Engineer: Which surface does the binder cover on this target, a DUF4411 family protein from Betaproteobacteria? Here are the two starting sequences.

Target: MVMKTQYLLDANVLMEAKRRYYRFGLCPGFWDCIAWQYKQGTLGSIDRIKKEIDHGKDDLTQWAKSSAPKGFFAATTEPDVAAWFGQMVAWTQAEKQYHPEDKAEFAAGNDGWLIAYAKQHGLTVVTHETFDANIKNRVKIPNVCIAFDVPYIDTFDMLEALNTQFNWKNT

Starting binder: MSEPERIKAKFSPELQENLLDVLEAALSPESGSEKARNALREILRSFGVPDEQIEYFKEKYRERIRQ

Predicted structure:
Amino acid sequence: MVMKTQYLLDANVLMEAKRRYYRFGLCPGFWDCIAWQYKQGTLGSIDRIKKEIDHGKDDLTQWAKSSAPKGFFAATTEPDVAAWFGQMVAWTQAEKQYHPEDKAEFAAGNDGWLIAYAKQHGLTVVTHETFDANIKNRVKIPNVCIAFDVPYIDTFDMLEALNTQFNWKNT
Amino acid sequence: MSEPERIKAKFSPELQENLLDVLEAALSPESGSEKARNALREILRSFGVPDEQIEYFKEKYRERIRQ
């Protein structure tokens, strides 16, 4: 029996890849890899993350509009996804740990939709955020993931789990 | 200030949009609508909005789809 782990990428994973680690001119193989992996059913993102990217005017914005595989950014319109999102927001409102303005920011943002989509579909969230049990001034992805039993991983561990290798060519 | 205007001023546009998306799920005849409805009630209670004012959000949703 083949069990596929499916990964759901947050906005910062794509933005950090474009800005720092895997710039399109430095490592086009990363972008080819994630497009190929989507076609294999192993990873993707959500429509709300695409909206964040669409506010930009850079090569990541162009990639999201023109080069990303059709369907890479899944729709988050399912009633069950919205129900998970609502429950996650309600959970943050009940938590004494966070400041009211940070709870409101989570409720207004896209992180909850990403985690809700992952919860509904049994996916692993890909994020560079780290768990902080004592954080007060931000509702972080790992903290919500732990509360709702959603696994999370970073880009580098994901690439290792996928047995990814990038090479270079002599000019 | 009218009741609808007080509710509008209480929530940011981004928060209102997210709550309207949850409301859309709550009004859907499909699975998950009851859970979305209960979650919306819990959220509104946490912001101090009484249950009966969910009808305000339903009217805002109807205005959204007419445009």

Analyst: It covers a mostly helical face, lined with small residues such as A83, G86, A90, A107 and A108, with F85 and W113 adding aromatic surface. Polar and charged groups sit among them: R48, D80 and Q93. Two binder helices do most of the work. On helix 2, binder N18 hydrogen-bonds to the target's R48 and W113 and to the backbone of A107, A108 and G109, while binder D21 forms a salt bridge with R48. On helix 3, binder A36, A39, I43, S46 and F47 lie along the target from A83 to Q93. These structures and binding effects are plausible, but all are computed and none is measured.

Engineer: Take the first design: L15W, I43Y, S46Y and F47L together. How does it fare?

Analyst: It is a much poorer predicted binder, so the starting design remains the working design. Before the change, binder L15 rests on the target's A107 and A108, I43 on G86, V89 and A90, and both S46 and F47 on Q93. The new contacts are unknown, because the model can't place this variant reliably. Three of the substitutions add bulky aromatic rings against small target residues, and crowding may be the problem, though the four can't be separated.

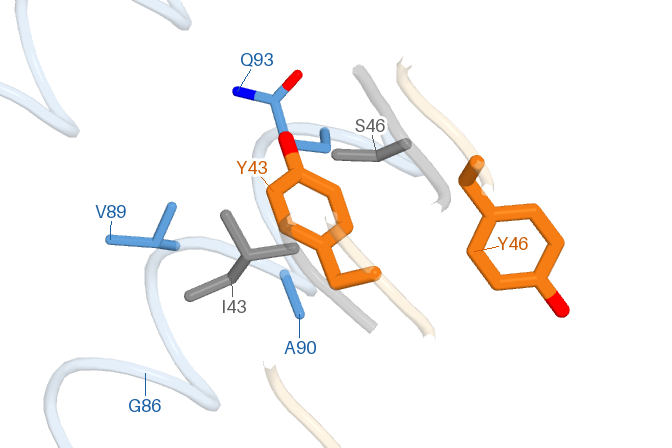
Close-up of I43Y and S46Y laid onto the earlier pose, old side chains gray, new ones orange, and target residues G86, V89, A90 and Q93 blue. Dashes in these pictures mark polar contacts in a single prediction; the description keeps to bonds found in a majority of the models.

Engineer: What does L15I do alone?

Analyst: It is expected to reduce affinity greatly, and the working design is unchanged. L15 sits on helix 2, against the target's A107 and A108. With isoleucine there, no dependable pose emerges. Both side chains are nonpolar and similar in size, so the contacts offer no clear reason for so large a drop.

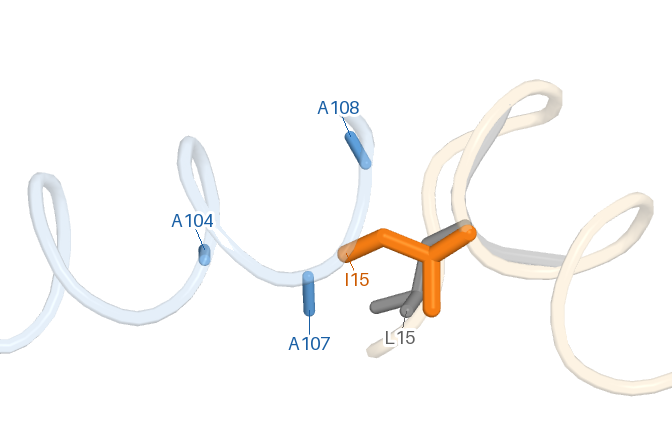
Close-up of L15I beside target residues A104, A107 and A108.

Engineer: And L15K, N18Y, S28E and F47Q in one design?

Analyst: This one too is a far poorer predicted binder and is set aside. It replaces L15 and F47, which touch the target's alanines and Q93, and N18 with its whole hydrogen-bond network; S28 only grazes P79. The variant's own contacts can't be read with confidence. A likely factor is that tyrosine lacks asparagine's amide, but the other three changes may matter as much.

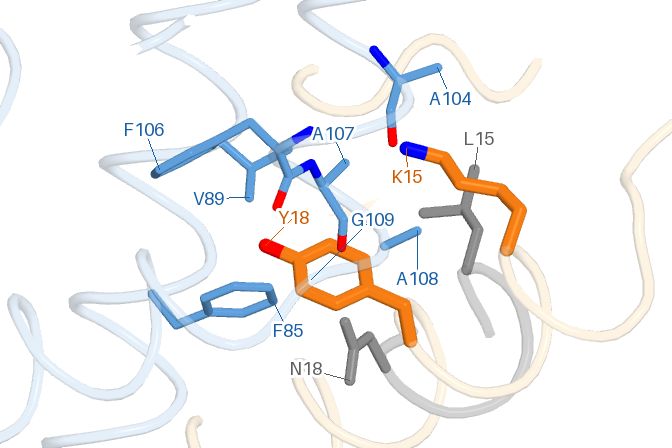
Close-up of N18Y and L15K laid onto the earlier pose, with target residues F85, V89, A104, F106, A107, A108 and G109.

Engineer: Next is K35R, a single substitution at the start of helix 3.

Analyst: It is a better predicted binder and becomes the working design. K35 makes only slight contact with the target's A83. In its place, R35 forms a salt bridge with the target's D80 and lies against A83. The gain probably comes from that pairing of opposite charges, which the model doesn't show for lysine.

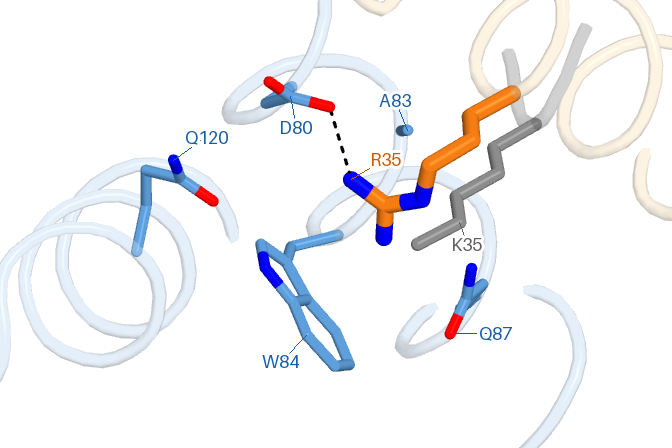
Close-up of K35R with target residues D80, A83, W84, Q87 and Q120.

Engineer: With R35 in place, what about L15I plus A39G?

Analyst: Affinity is expected to fall sharply, so K35R alone carries on. I15 keeps the target's A107 and A108 and adds A104. A39, which touches A83 and G86, becomes a glycine that only brushes G86. Losing the methyl group trims that contact, but this seems too small to explain the whole drop, and the pair can't be untangled.

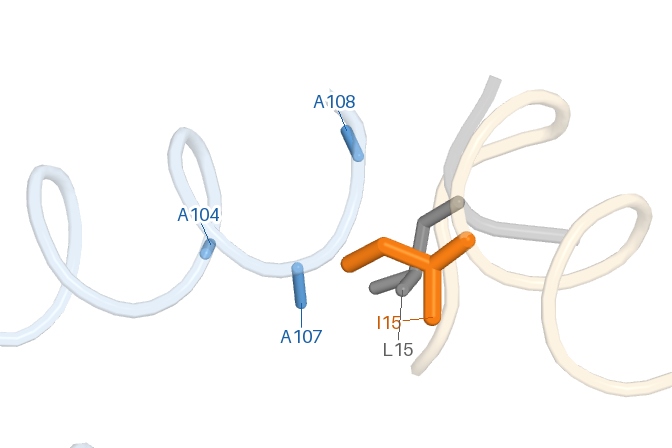
Close-up of L15I with target residues A104, A107 and A108.

Engineer: The next design combines N18L, A25F, R35H and F47N.

Analyst: It is a much poorer predicted binder, and the working design stands. N18 supplies the hydrogen bonds to the target's R48, W113 and backbone; A25 sits on P79; R35 pairs with D80; F47 covers Q93, A104 and A107. None of the replacements has a trustworthy position. Leucine can't form N18's side-chain hydrogen bonds, which may be one cause among four.

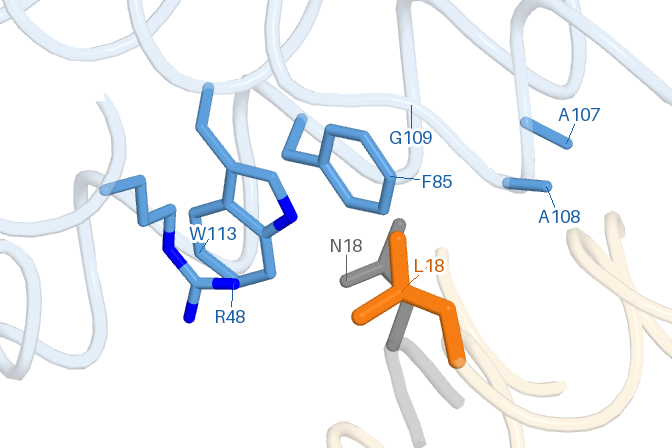
Close-up of N18L laid onto the earlier pose, with target residues R48, F85, A107, A108, G109 and W113.

Engineer: How about S31P, A39G, E42L and V49S?

Analyst: Together they are expected to enhance affinity, and all four join the working design. P31 grazes the target's P79 and D80 just as S31 does. G39 loses its contact with A83 and keeps a light one with G86. L42 reaches Q87 as well as A90, though only lightly, and position 49 has no lasting contact before or after. Swapping a charged side chain for a nonpolar one near A90 may help, but no single change can be credited.

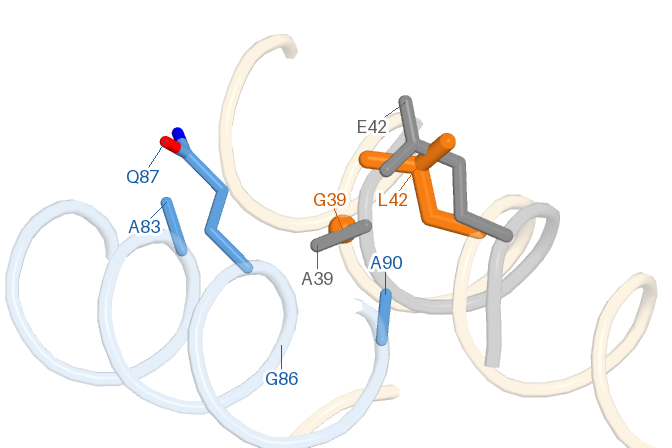
Close-up of A39G and E42L with target residues A83, G86, Q87 and A90.

Engineer: Then G32M with A36P?

Analyst: It is a far poorer predicted binder, and the working design doesn't change. A36 rests on the target's P79; P36 keeps that contact and adds A83. M32, however, loses G32's light touch on P79 and D80, and the neighboring A25 comes away from P79. Proline is a poor fit inside a helix, so a disturbed helix 3 is one possible reason.

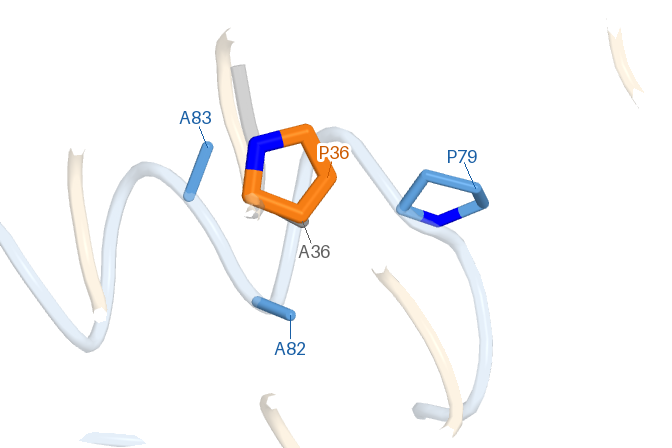
Close-up of A36P with target residues P79, A82 and A83.

Engineer: What of G32N, R35K, A36M and F47M?

Analyst: Affinity is predicted to drop steeply, and none of the four is kept. They replace R35, with its salt bridge to the target's D80, along with A36 on P79, F47 on Q93 and G32, which lightly touches P79 and D80. The model gives no clear picture of the new contacts. Methionine is much larger than alanine, so crowding at P79 may contribute, but the blame can't be divided.

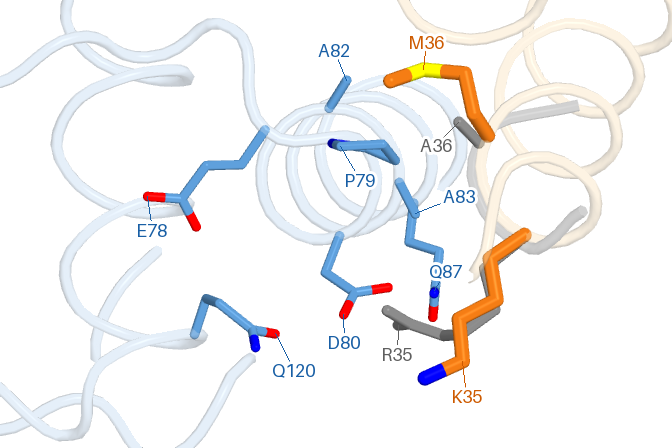
Close-up of R35K and A36M with target residues E78, P79, D80, A82, A83, Q87 and Q120.

Engineer: Now A25K and A36E, one on each helix.

Analyst: The result is a much poorer predicted binder, so both alanines remain. Each rests on the target's P79, a nonpolar spot with little evident room. Where the longer side chains would go is unresolved. Both substitutions bring size and charge to that spot, which probably suits it badly, though neither is tested alone.

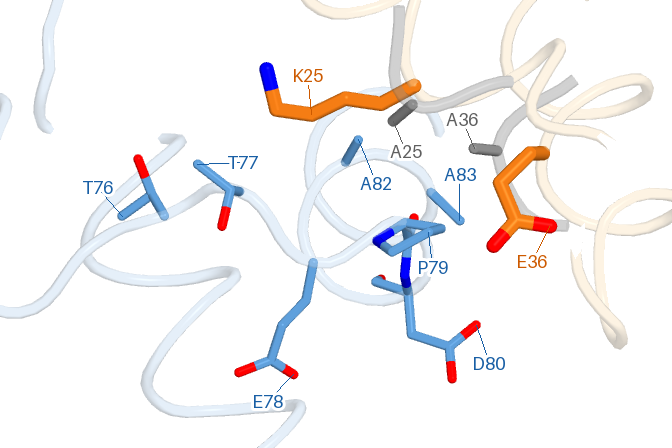
Close-up of A25K and A36E with target residues T76, T77, E78, P79, D80, A82 and A83.

Engineer: And N18D, V22S, P31I and A36L?

Analyst: They are expected to reduce affinity greatly, and the working design is kept. N18 holds its hydrogen bonds, V22 covers the target's A82, F85 and W113, A36 sits on P79, and P31 barely reaches the target. No believable pose replaces this arrangement. Serine is smaller and more polar than valine, a doubtful match for F85 and W113, but three other changes come with it.

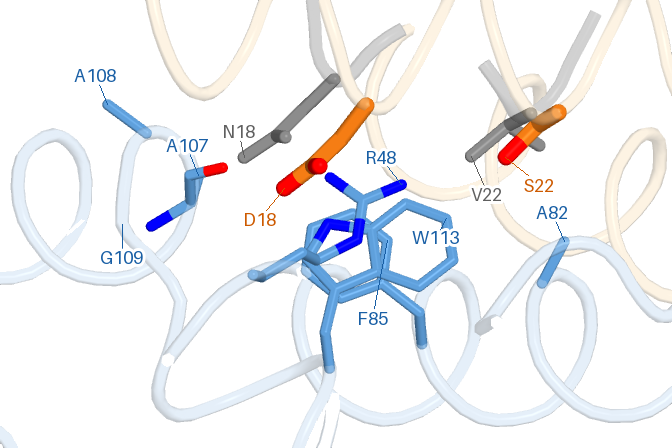
Close-up of N18D and V22S laid onto the earlier pose, with target residues R48, A82, F85, A107, A108, G109 and W113.

Engineer: I43H is a lone substitution in the middle of helix 3. What happens?

Analyst: It is a far poorer predicted binder, and I43 stays. I43 lies against the target's G86 and V89; H43 keeps V89 but loses G86. Histidine is more polar than isoleucine, which likely makes it a weaker partner for this nonpolar patch.

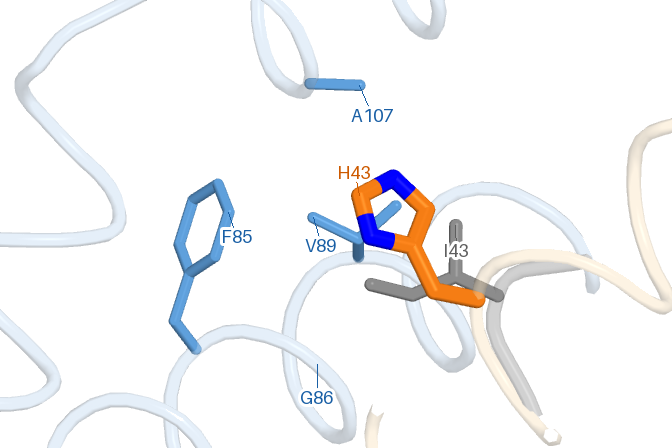
Close-up of I43H with target residues F85, G86, V89 and A107.

Engineer: F47W, also alone?

Analyst: It is a poorer predicted binder, by a plain rather than a drastic margin, and F47 is retained. W47 still covers the target's Q93 and adds a hydrogen bond to it. Elsewhere, the backbone of G32 gains a hydrogen bond to D80, and R35 gains contacts with W84 and the backbone of D80, while V22 loses W113. Most of these shifts look favorable, so the contacts don't account for the result.

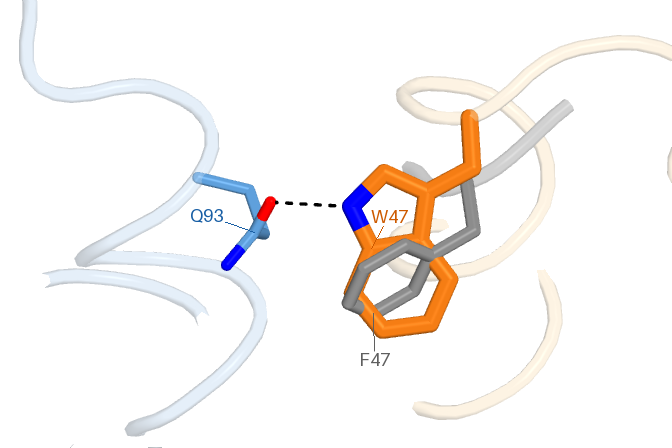
Close-up of F47W with target residue Q93.

Engineer: Consider L15I with R41K.

Analyst: This pair is expected to enhance affinity, and both substitutions enter the working design. I15 adds A104 to the target's A107 and A108. Position 41 has no steady contact with either side chain. Nearby on helix 3, L42 now rests on Q87, I43 on F85 and S46 on A90, while R35 gives up A83. The wider nonpolar contact may explain the gain, but R41K can't be ruled out as a contributor.

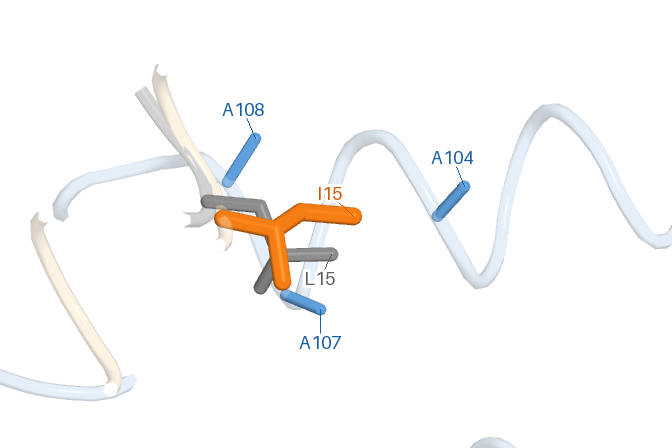
Close-up of L15I with target residues A104, A107 and A108.

Engineer: What about S12W, S28W, G32I and A36K?

Analyst: It is a much poorer predicted binder, and the working design holds. S12, S28 and G32 touch the target only lightly, at A108, P79, and P79 with D80, while A36 rests more firmly on P79. The model is too unsure of the variant to show new contacts. All four side chains grow considerably, so crowding is a reasonable suspicion, with no way to say which matters most.

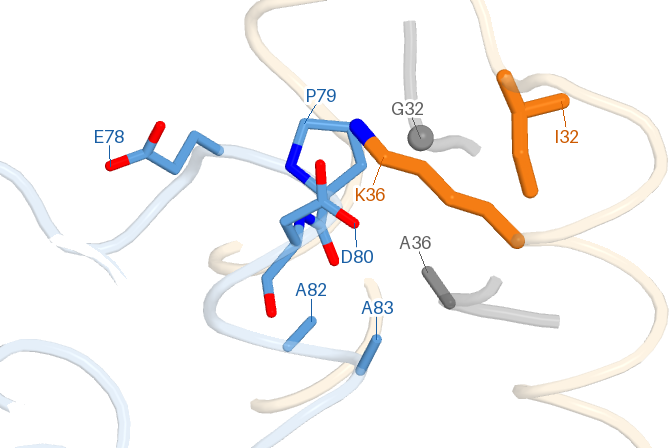
Close-up of A36K and G32I laid onto the earlier pose, with target residues E78, P79, D80, A82 and A83.

Engineer: And N18T with S33T?

Analyst: Affinity is predicted to fall heavily, so neither is adopted. N18 is the hub of hydrogen bonds to the target's R48, W113 and backbone, whereas S33 only skims P79. No reliable pose shows what T18 does instead. Threonine has a hydroxyl but no amide, so it probably can't reproduce the full network; S33T may also play a part.

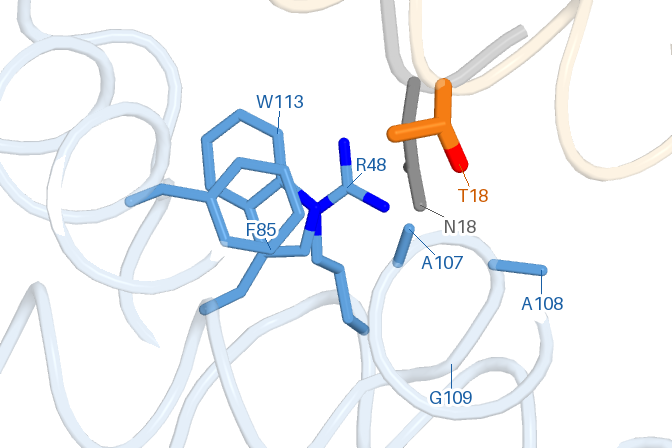
Close-up of N18T with target residues R48, F85, A107, A108, G109 and W113.

Engineer: E3P sits in helix 1. Does it matter?

Analyst: It is a poorer predicted binder, by a plain margin, and E3 is kept. Neither side chain has a steady contact with the target, so the interface doesn't explain the loss. Proline fits poorly in most helix positions, so a less stable helix 1 is a possible cause.

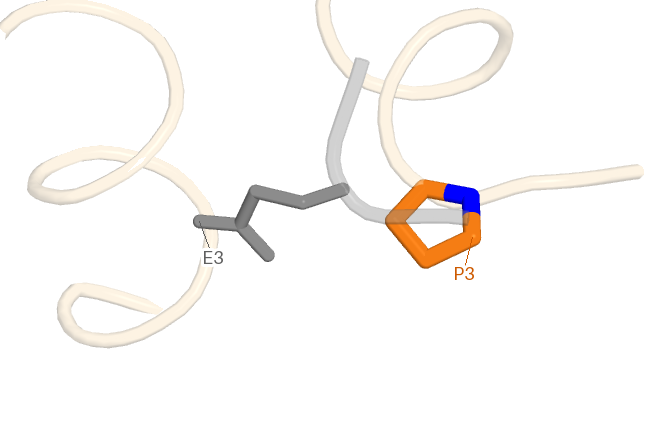
Close-up of E3P, with no target residue close enough to be drawn.

Engineer: Which design stands at the end?

Analyst: The one carrying L15I, S31P, K35R, A39G, R41K, E42L and V49S. It is a far better predicted binder than the starting design.

Final binder: MSEPERIKAKFSPEIQENLLDVLEAALSPEPGSERARNGLKLILRSFGSPDEQIEYFKEKYRERIRQ

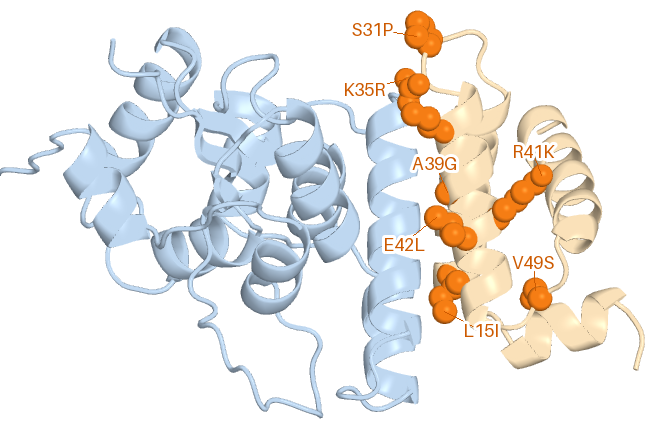
The whole final complex, target pale blue and binder pale orange, with side chains that differ from the start as orange spheres.

Engineer: So what does this target want from a binder?

Analyst: The predictions favor asparagine at 18, facing the target's R48, W113 and the backbone from A107 to G109. Tyrosine, leucine, aspartate and threonine all accompany large losses there, though never alone. D21, never varied, pairs with R48.

Position 35 favors arginine, whose salt bridge with D80 comes with the clearest single gain. Position 43 favors a nonpolar side chain against F85, G86 and V89; histidine alone is costly. Position 47 favors phenylalanine over tryptophan, and smaller replacements appear only in failing combinations.

Near P79, the predictions favor small alanines at 25 and 36. Every larger side chain tried there comes with a steep loss, always alongside other changes. V22 suits the nonpolar patch of A82, F85 and W113, with the same caution about its one replacement.

Position 15 depends on context: isoleucine fails alone in the starting design, yet belongs to the final one. The safest reading is to keep it nonpolar and retest it as its surroundings change. What to avoid is bulk against the alanines and P79, loss of N18's amide, and proline within the helices, even away from the target.